Researcher: What is the target, and where does the binder sit?

Modeller: It is a STAS domain-containing protein from Amycolatopsis. The binder, a nanobody, sits against a helical surface and the neighbouring loops and strand. All complexes here are modelled, so every binding outcome is a prediction rather than a measurement.

Researcher: Numbering runs sequentially along each chain, not by an antibody scheme.

The target sequence is: MSTFLESPPAKHHARTSPGRPPATGTASVRSPDPGGSLRLTVIRPDPATAVIEVGGELVAATAPRLAHLLGPRLTSALRTVVIDLSAVTSLDTIGLGVLVHAWHQAAVTGRALKLVTGPGGVKRALENAGLDTRA

The starting nanobody, our first baseline, is: QVKLQESGGGLVQPGESLTLSCAVSVRISSFNALGWYRQAPGKQREMVASILRNGLAFYLDSVKGRFTVSRDNTKNTVKLQMNSLKPEDTAIYYCNALKDRGGGIAAYWGQGTQVTVSS

Modelled complex:
Amino acid sequence: MSTFLESPPAKHHARTSPGRPPATGTASVRSPDPGGSLRLTVIRPDPATAVIEVGGELVAATAPRLAHLLGPRLTSALRTVVIDLSAVTSLDTIGLGVLVHAWHQAAVTGRALKLVTGPGGVKRALENAGLDTRA
Amino acid sequence: QVKLQESGGGLVQPGESLTLSCAVSVRISSFNALGWYRQAPGKQREMVASILRNGLAFYLDSVKGRFTVSRDNTKNTVKLQMNSLKPEDTAIYYCNALKDRGGGIAAYWGQGTQVTVSS
């Protein structure tokens, strides 16, 4: 049973990561974090789209890693950013705040942002918050 | 046509409070997120507060604990209660609404209202 708390700060630090220029076709950046339990993979299905596959726990301890990947991409030349949450097993209010901030940043910069979920608790939590998801 | 109209800005002294209000021309329950941005002279526009359809609210770190965003679905308004105002809160404040339209996020903006906190 997950509970979402009110009013976490949606603090965003847009520090440039040693991010990877996206490669043609499928490219993945795997962040090893066996103690942190969050897995992030960036895929470029075409030159205008980045897909960030998120697995495991998107919670206060791990959420800054996702925010770090999202910031540069939402201010880049990409037209579409997809956050694939289908492998996320836990989502707290801090993790949700990262997604809300990305949503606002995409709107301000004119990018499309899409949230993809599988069935289950994460999908219901996002829908209860009023964030539309994709299958 | 979605129209957002802010009111309630003005000049106040440090430590005082101010309530901004945003009247929205359509039912606000249709938006995924509502909130407030601000832009100080020479700075980039930044999100101050956002409130989701389920009532969860998110804030800029520097205003957390001092500002409260709220929504009234009956009156079709979004409010920002600003307490303990500081000179660094001086900015034009913009009401904002976001709606996912399938192909992207549509953003709607008000005209802005000036908040000035004098020294």
């Amino acid at each position: 049973m997950s509970t979402f708390l009110e009013s976490p700060p949606a603090k965003h630090h847009a520090r440039t990561s040693p991010g990877r220029p996206p490669a043609t076709g499928t490219a993945s950046v795997r962040s090893p974090d066996p103690g942190g339990s969050l897995r992030l993979t960036v895929i470029r299905p075409d030159p205008a789209t980045a897909v960030i596959e998120v697995g495991g726990e998107l919670v206060a301890a791990t959420a800054p890693r996702l925010a770090h990947l999202l910031g540069p991409r939402l201010t880049s030349a990409l037209r579409t950013v997809v956050i694939d949450l289908s492998a996320v097993t836990s989502l707290d209010t801090i993790g949700l705040g990262v997604l809300v901030h990305a949503w606002h940043q995409a709107a301000v910069t004119g990018r499309a942002l899409k949230l993809v979920t599988g069935p289950g608790g994460v999908k219901r939590a996002l829908e209860n918050a009023g964030l539309d998801t994709r299958a | 046509q979605v129209k957002l109209q802010e009111s309630g800005g003005g000049l106040v002294q440090p430590g005082e409070s101010l309530t901004l209000s945003c009247a929205v021309s359509v039912r606000i329950s249709s938006f995924n997120a509502l909130g407030w941005y601000r832009q100080a002279p020479g700075k980039q526009r930044e999100m101050v507060a956002s409130i989701l359809r389920n009532g969860l609210a998110f804030y800029l770190d520097s205003v957390k604990g001092r500002f409260t965003v709220s929504r009234d679905n009956t009156k079709n308004t979004v409010k920002l209660q600003m307490n303990s105002l500081k000179p660094e809160d001086t900015a034009i404040y913009y009401c904002n609404a976001l709606k996912d339209r399938g192909g992207g996020i549509a953003a709607y903006w008000g005209q802005g209202t000036q908040v000035t906190v004098s020294s």

What happens with lysine in place of the binder's Arg53, phenylalanine in place of Leu98 and serine in place of Gly103?

Modeller: Predicted binding is essentially unchanged, so the baseline stays. Lys53 rests on the target's Gly130 as arginine does, and Ser103 still only brushes its Ala112. In CDR3, Phe98 keeps leucine's contacts with target Trp103, His104 and Ala107 and adds Val108. However, the pose shifts, parting the binder's Tyr37 from His104 and its Phe58 from Thr93. Gains and losses may cancel.

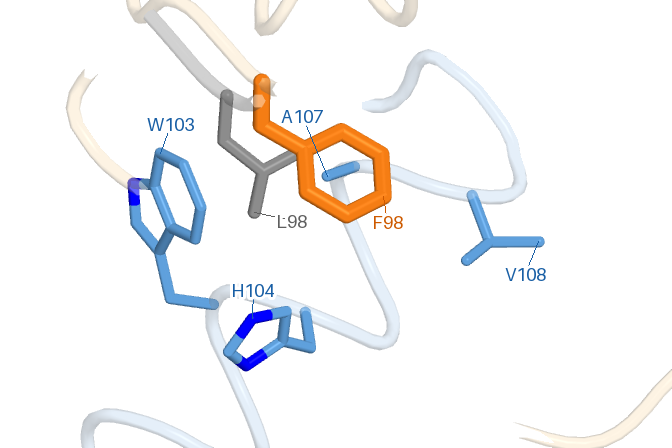
Phenylalanine in place of Leu98 near Trp103, His104, Ala107 and Val108, with the old side chain gray, the new one orange and target residues blue. The close-ups each come from a single predicted structure, whose polar contacts are dashed; the description keeps to bonds found in a majority of the models.

Researcher: And histidine in place of Asn32, in CDR1?

Modeller: That is predicted to impair binding severely. Asn32 lies against the target's Trp103 and Gly130 and hydrogen-bonds to the Gly130 backbone. The mutant has no reliable placement; perhaps the ring cannot reproduce the amide's fit.

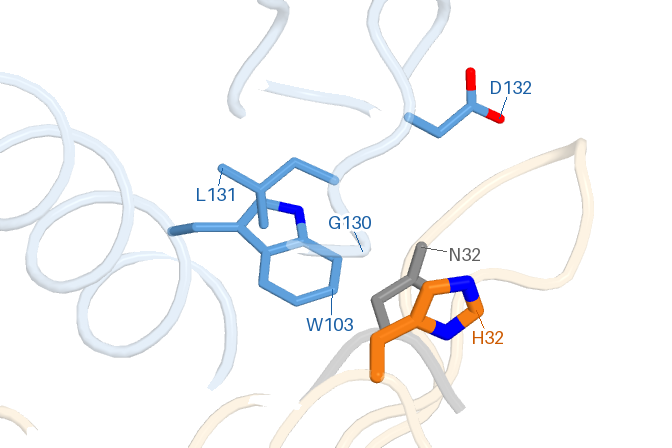
Histidine in place of Asn32, with target Trp103, Gly130 and Asp132.

Researcher: What about threonine in place of Asn32, lysine in place of Phe58 and leucine in place of Tyr59?

Modeller: A large predicted loss, with no dependable pose. Besides changing Asn32, this puts a charge where CDR2's Phe58 covers the target's Thr93, Leu96, Gly97 and Val100, a mostly nonpolar patch. Tyr59 has no lasting target contact. The blame cannot be divided among the swaps.

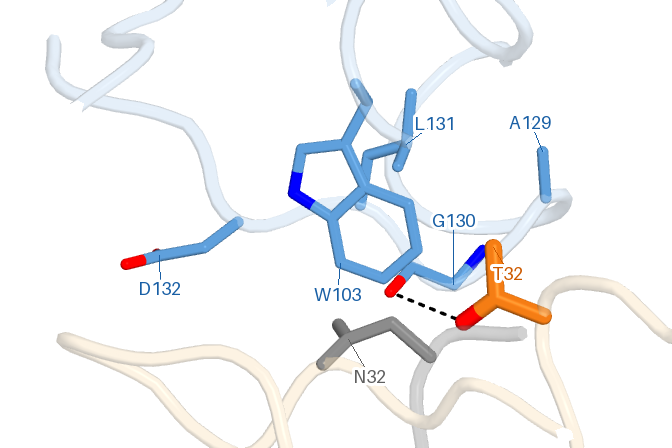
Threonine in place of Asn32, with target Trp103, Ala129 and Gly130.

Researcher: How does threonine in place of Asn54 fare?

Modeller: It is predicted to bind far worse. In CDR2, Asn54 sits on the target's Asn128 and Ala129 and hydrogen-bonds to the Asn128 backbone. The mutant's position is uncertain, but a shorter, branched side chain may suit that spot poorly.

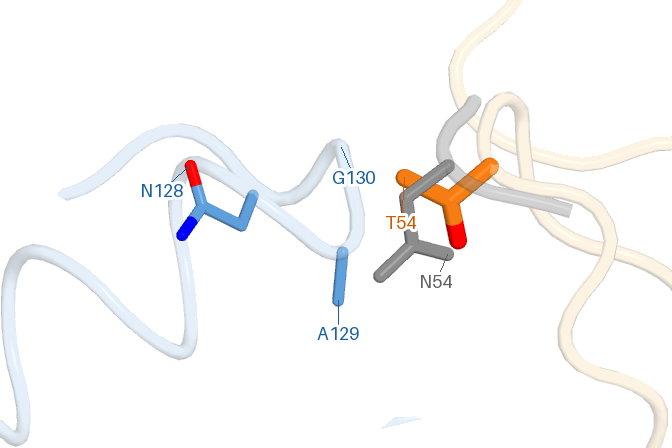
Threonine in place of Asn54, with target Asn128, Ala129 and Gly130.

Researcher: Take leucine in place of Ala57, tyrosine in place of Phe58 and threonine in place of Tyr59.

Modeller: The predicted effect is strongly negative, and no clear pose emerges. Ala57 only grazes the target's Ser7, so Phe58 is the main contact altered. An added hydroxyl could be awkward on its nonpolar patch, though the flanking swaps might instead disturb CDR2.

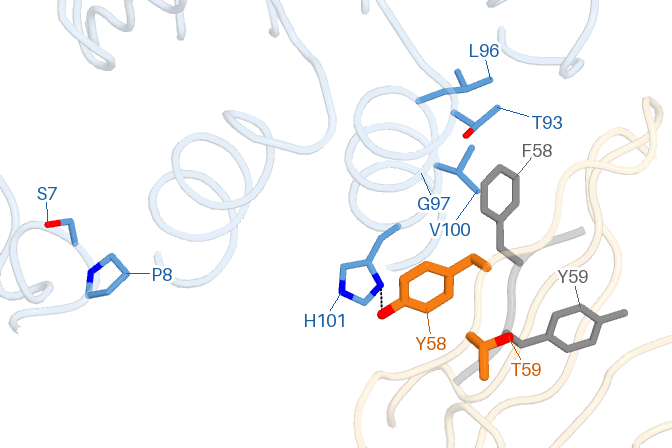
Tyrosine in place of Phe58 and threonine in place of Tyr59, with target Thr93, Leu96, Gly97 and Val100.

Researcher: Suppose we have serine in place of Asn32.

Modeller: That mutant is far inferior by the score and lacks a trustworthy pose. Serine can hydrogen-bond, but may be too short to reach the target's Gly130 backbone while touching Trp103.

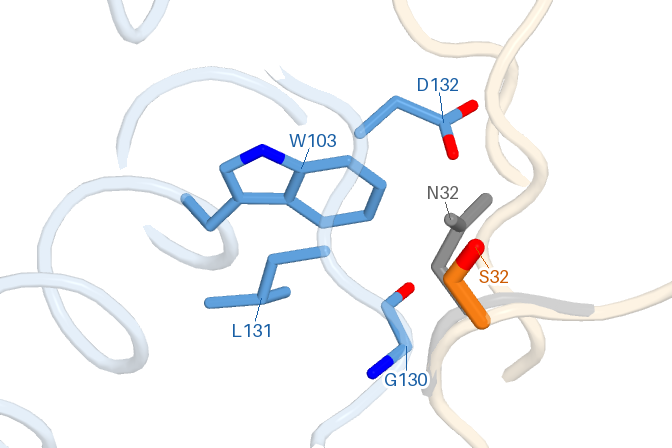
Serine in place of Asn32, laid onto the earlier design's pose, with target Trp103 and Gly130.

Researcher: And lysine in place of Asn54?

Modeller: It is predicted to bind worse, again without a settled pose. Like threonine, lysine removes the amide that meets the target's Asn128 backbone, suggesting that a compact amide fits here better than either alternative.

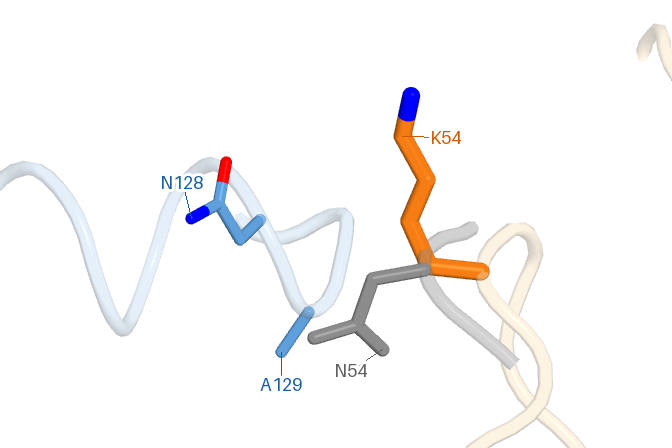
Lysine in place of Asn54, with target Asn128 and Ala129.

Researcher: What does glutamine in place of Leu56 do?

Modeller: Predicted binding stays about level, and the swap is not kept. This CDR2 leucine skims the target's Glu6 and Leu96; in a shifted pose, glutamine skims Thr93, Leu96 and Ala129. Such light contact probably explains why a polar residue is tolerated.

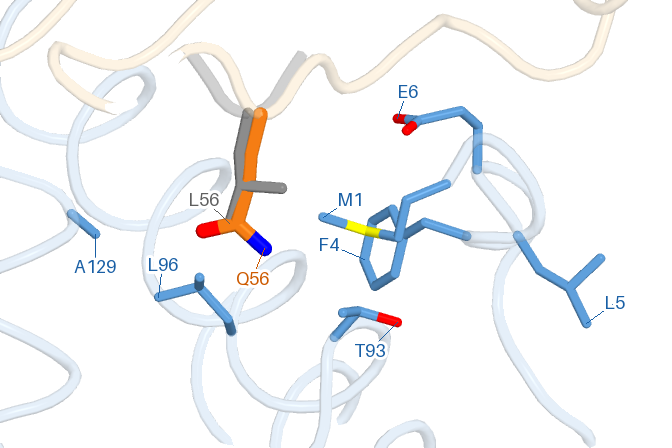
Glutamine in place of Leu56, with target Glu6, Thr93, Leu96 and Ala129.

Researcher: Consider valine in place of Arg53, leucine in place of Ala57 and aspartate in place of Tyr59.

Modeller: Together they are predicted to impair binding, and the placement becomes unreliable. Valine may lack the reach that lets arginine or lysine rest on the target's Gly130. The other positions have little target contact, but their effects cannot be separated from it.

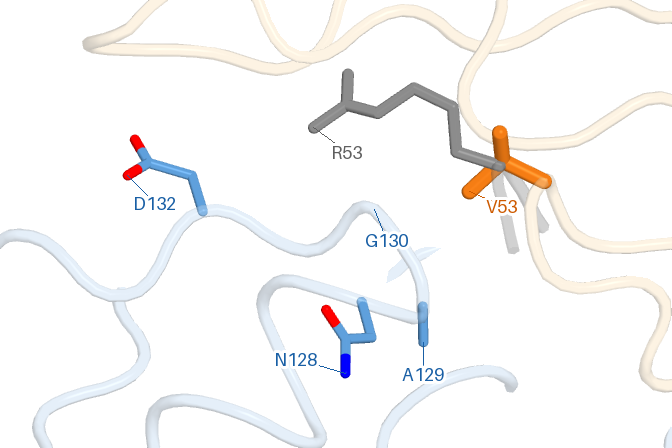
Valine in place of Arg53, with target Ala129, Gly130 and Asp132.

Researcher: What of valine in place of Asn32?

Modeller: The predicted loss is large, with no convincing pose. Valine's side chain cannot hydrogen-bond to the target's Gly130. Since polar histidine and serine also fare badly, asparagine's shape probably matters along with its polarity.

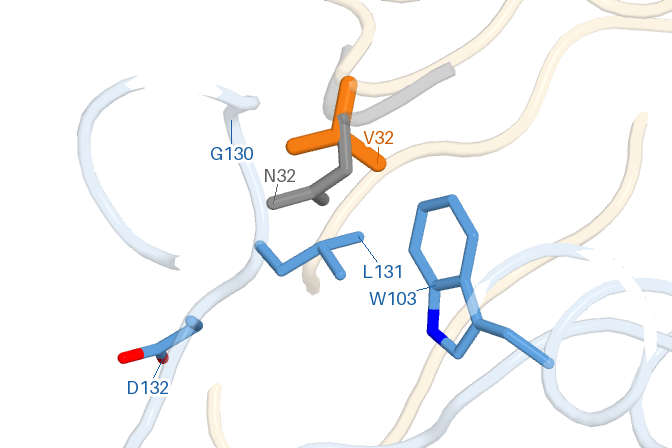
Valine in place of Asn32, with target Trp103 and Gly130.

Researcher: How about asparagine in place of Ser50?

Modeller: Binding is predicted to be much worse. Ser50 in CDR2 touches and hydrogen-bonds to the target's His104, which the binder's Tyr37 and Met47 also contact. The mutant's pose is unresolved; a larger side chain may crowd that cluster.

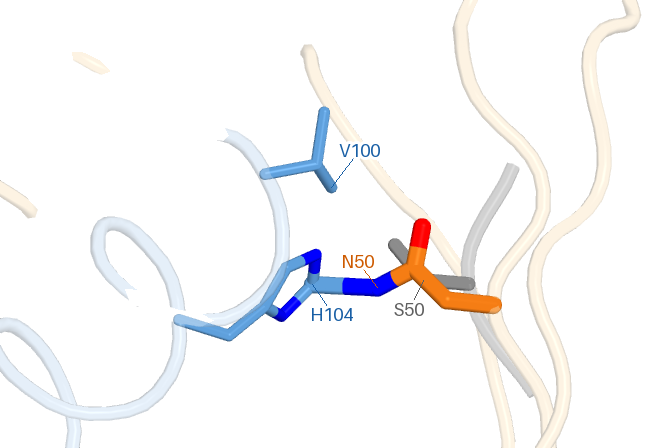
Asparagine in place of Ser50, with target Val100 and His104.

Researcher: And leucine in place of the binder's Ala107?

Modeller: The predicted effect is negative, with no firm placement. This CDR3 alanine makes only glancing contact with the target's own Ala107, so the contacts do not explain the loss.

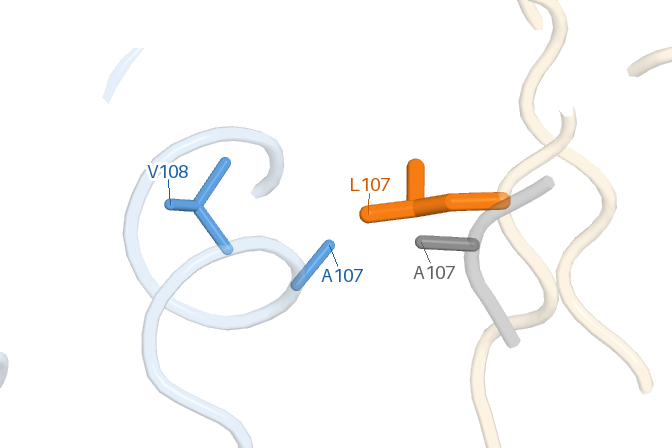
Leucine in place of binder Ala107, with target Ala107 and Val108.

Researcher: What follows from leucine in place of Gly104?

Modeller: It is predicted to improve binding, and this mutant becomes the baseline. The CDR3 glycine has no steady contact, whereas leucine lightly touches the target's Ala112. The pose shifts, and the binder's Gly103 gains a backbone-to-backbone hydrogen bond with Leu113 in the target's strand. Replacing a flexible glycine may help the loop settle there.

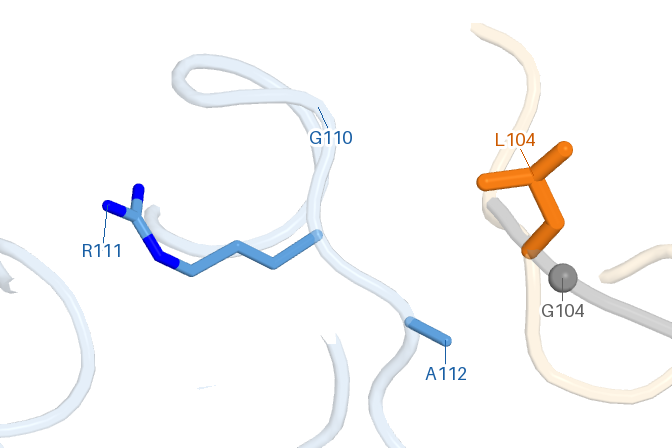
Leucine in place of Gly104, with target Gly110, Arg111 and Ala112.

Researcher: From there, what about leucine in place of Phe58, isoleucine in place of Leu98 and tyrosine in place of Leu104?

Modeller: That is far inferior by the score, with no credible pose. In the baseline, Phe58 covers target Leu96, Gly97 and Val100, Leu98 meets Trp103, His104 and Ala107, and Leu104 brushes Ala112. The replacements are all largely hydrophobic, so shape may be the problem, though no swap is isolated.

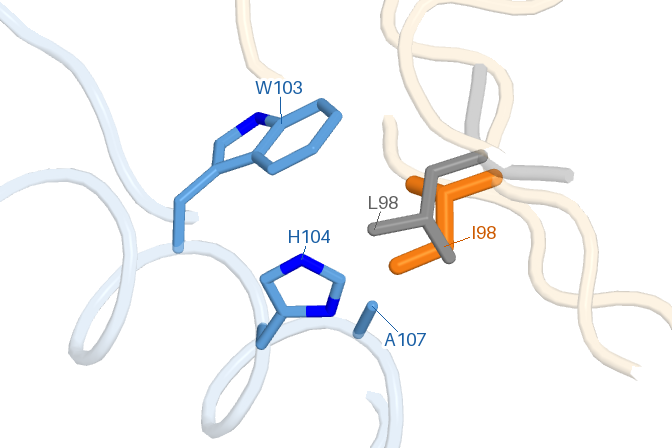
Isoleucine in place of Leu98, with target Trp103, His104 and Ala107.

Researcher: Take proline in place of Asn32, methionine in place of Ala33 and tryptophan in place of Tyr59.

Modeller: The mutant is predicted to bind worse. Pro32 keeps contact with the target's Trp103 but loses the Gly130 hydrogen bond. Ala33 touches only Trp103, while Met33 also reaches Val100, His104 and Leu131. Trp59 grazes target His13, the pose shifts, and the binder's Arg53 gains a hydrogen bond to the Gly130 backbone. Losing asparagine may outweigh these additions.

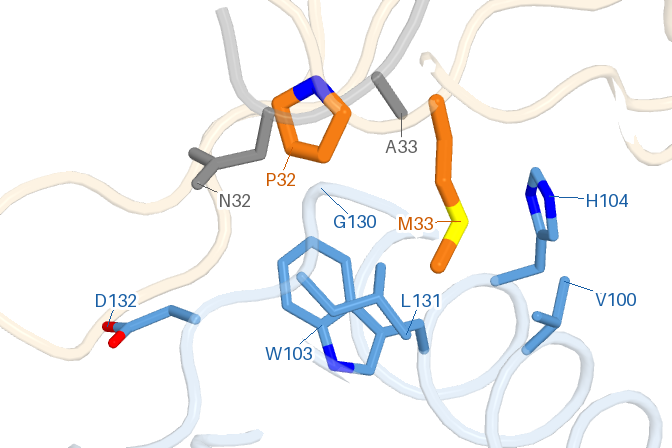
Proline in place of Asn32 and methionine in place of Ala33, with target Val100, Trp103, Gly130 and Leu131.

Researcher: And proline in place of both Ala33 and Ser50, with isoleucine in place of Leu56?

Modeller: A large predicted loss, and the pose is indeterminate. Pro50 lacks the hydroxyl for bonding to target His104, and either proline could distort the backbone, including where Ala33 meets Trp103. Leu56 only skims target Leu96, making it a less likely culprit.

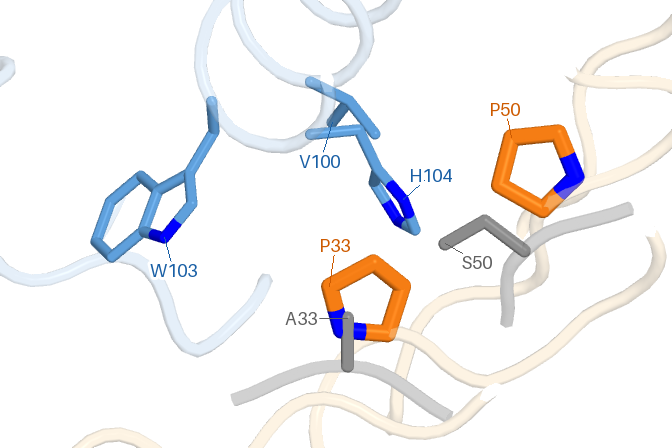
Proline in place of Ser50 and Ala33, with target Val100, Trp103 and His104.

Researcher: What about arginine in place of Ser30, isoleucine in place of Ala33 and valine in place of Phe58?

Modeller: This mutant is predicted to bind far better and becomes the baseline. Ile33 extends alanine's contact with target Trp103 to Val100 and Leu131. Val58 keeps Gly97 and Val100 but gives up Leu96. Neither residue at CDR1 position 30 has a steady contact. The binder's Ile105 gains target Leu113, while Ser50 keeps its hydrogen bond to His104 but no longer packs against it. Fuller hydrophobic packing at position 33 is a plausible cause, though no swap can be credited alone.

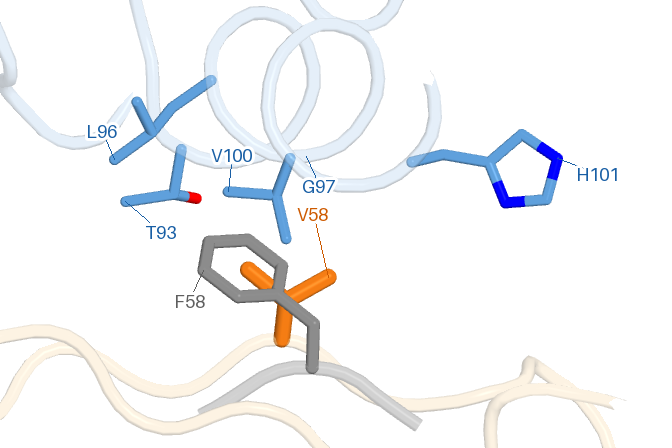
Valine in place of Phe58, with target Leu96, Gly97 and Val100.

Researcher: Which design is best overall?

Modeller: That one, carrying Arg30, Ile33, Val58 and Leu104. It is predicted to bind far better than the start, with a confidently modelled interface.

Its sequence is: QVKLQESGGGLVQPGESLTLSCAVSVRISRFNILGWYRQAPGKQREMVASILRNGLAVYLDSVKGRFTVSRDNTKNTVKLQMNSLKPEDTAIYYCNALKDRGGLIAAYWGQGTQVTVSS

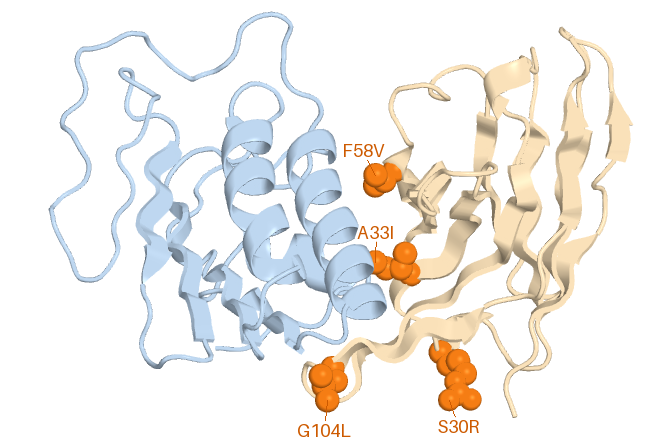
The whole final complex, target pale blue and binder pale orange, with side chains that differ from the start as orange spheres.

Researcher: So what does this target want from a binder?

Modeller: The predictions favor hydrophobic cover for the helical face around its Val100 and Trp103, supplied by binder Ile33, Leu52, Val58, Leu98 and Ile105. Position 58 need not be aromatic, at least alongside Arg30 and Ile33. At the target's strand, they favor Leu104 against Ala112, with the binder's Gly103 backbone bonded to Leu113.

They also favor closely fitted polar groups. Binder Asn32 hydrogen-bonds to the target's Gly130 backbone and Asp132, Tyr37 and Ser50 bond to His104, and Asp100 forms a salt bridge with Arg134, despite lying near the like-charged Asp132. Asn54 remains against target Asn128 and Ala129, although its original hydrogen bond is absent from the final model.

On these predictions, avoid replacing the binder's Asn32, Ser50 or Asn54, even with other polar residues, and avoid leucine at its position 107. Prolines at 32, 33 and 50 also look unpromising, though they appear only in combined swaps.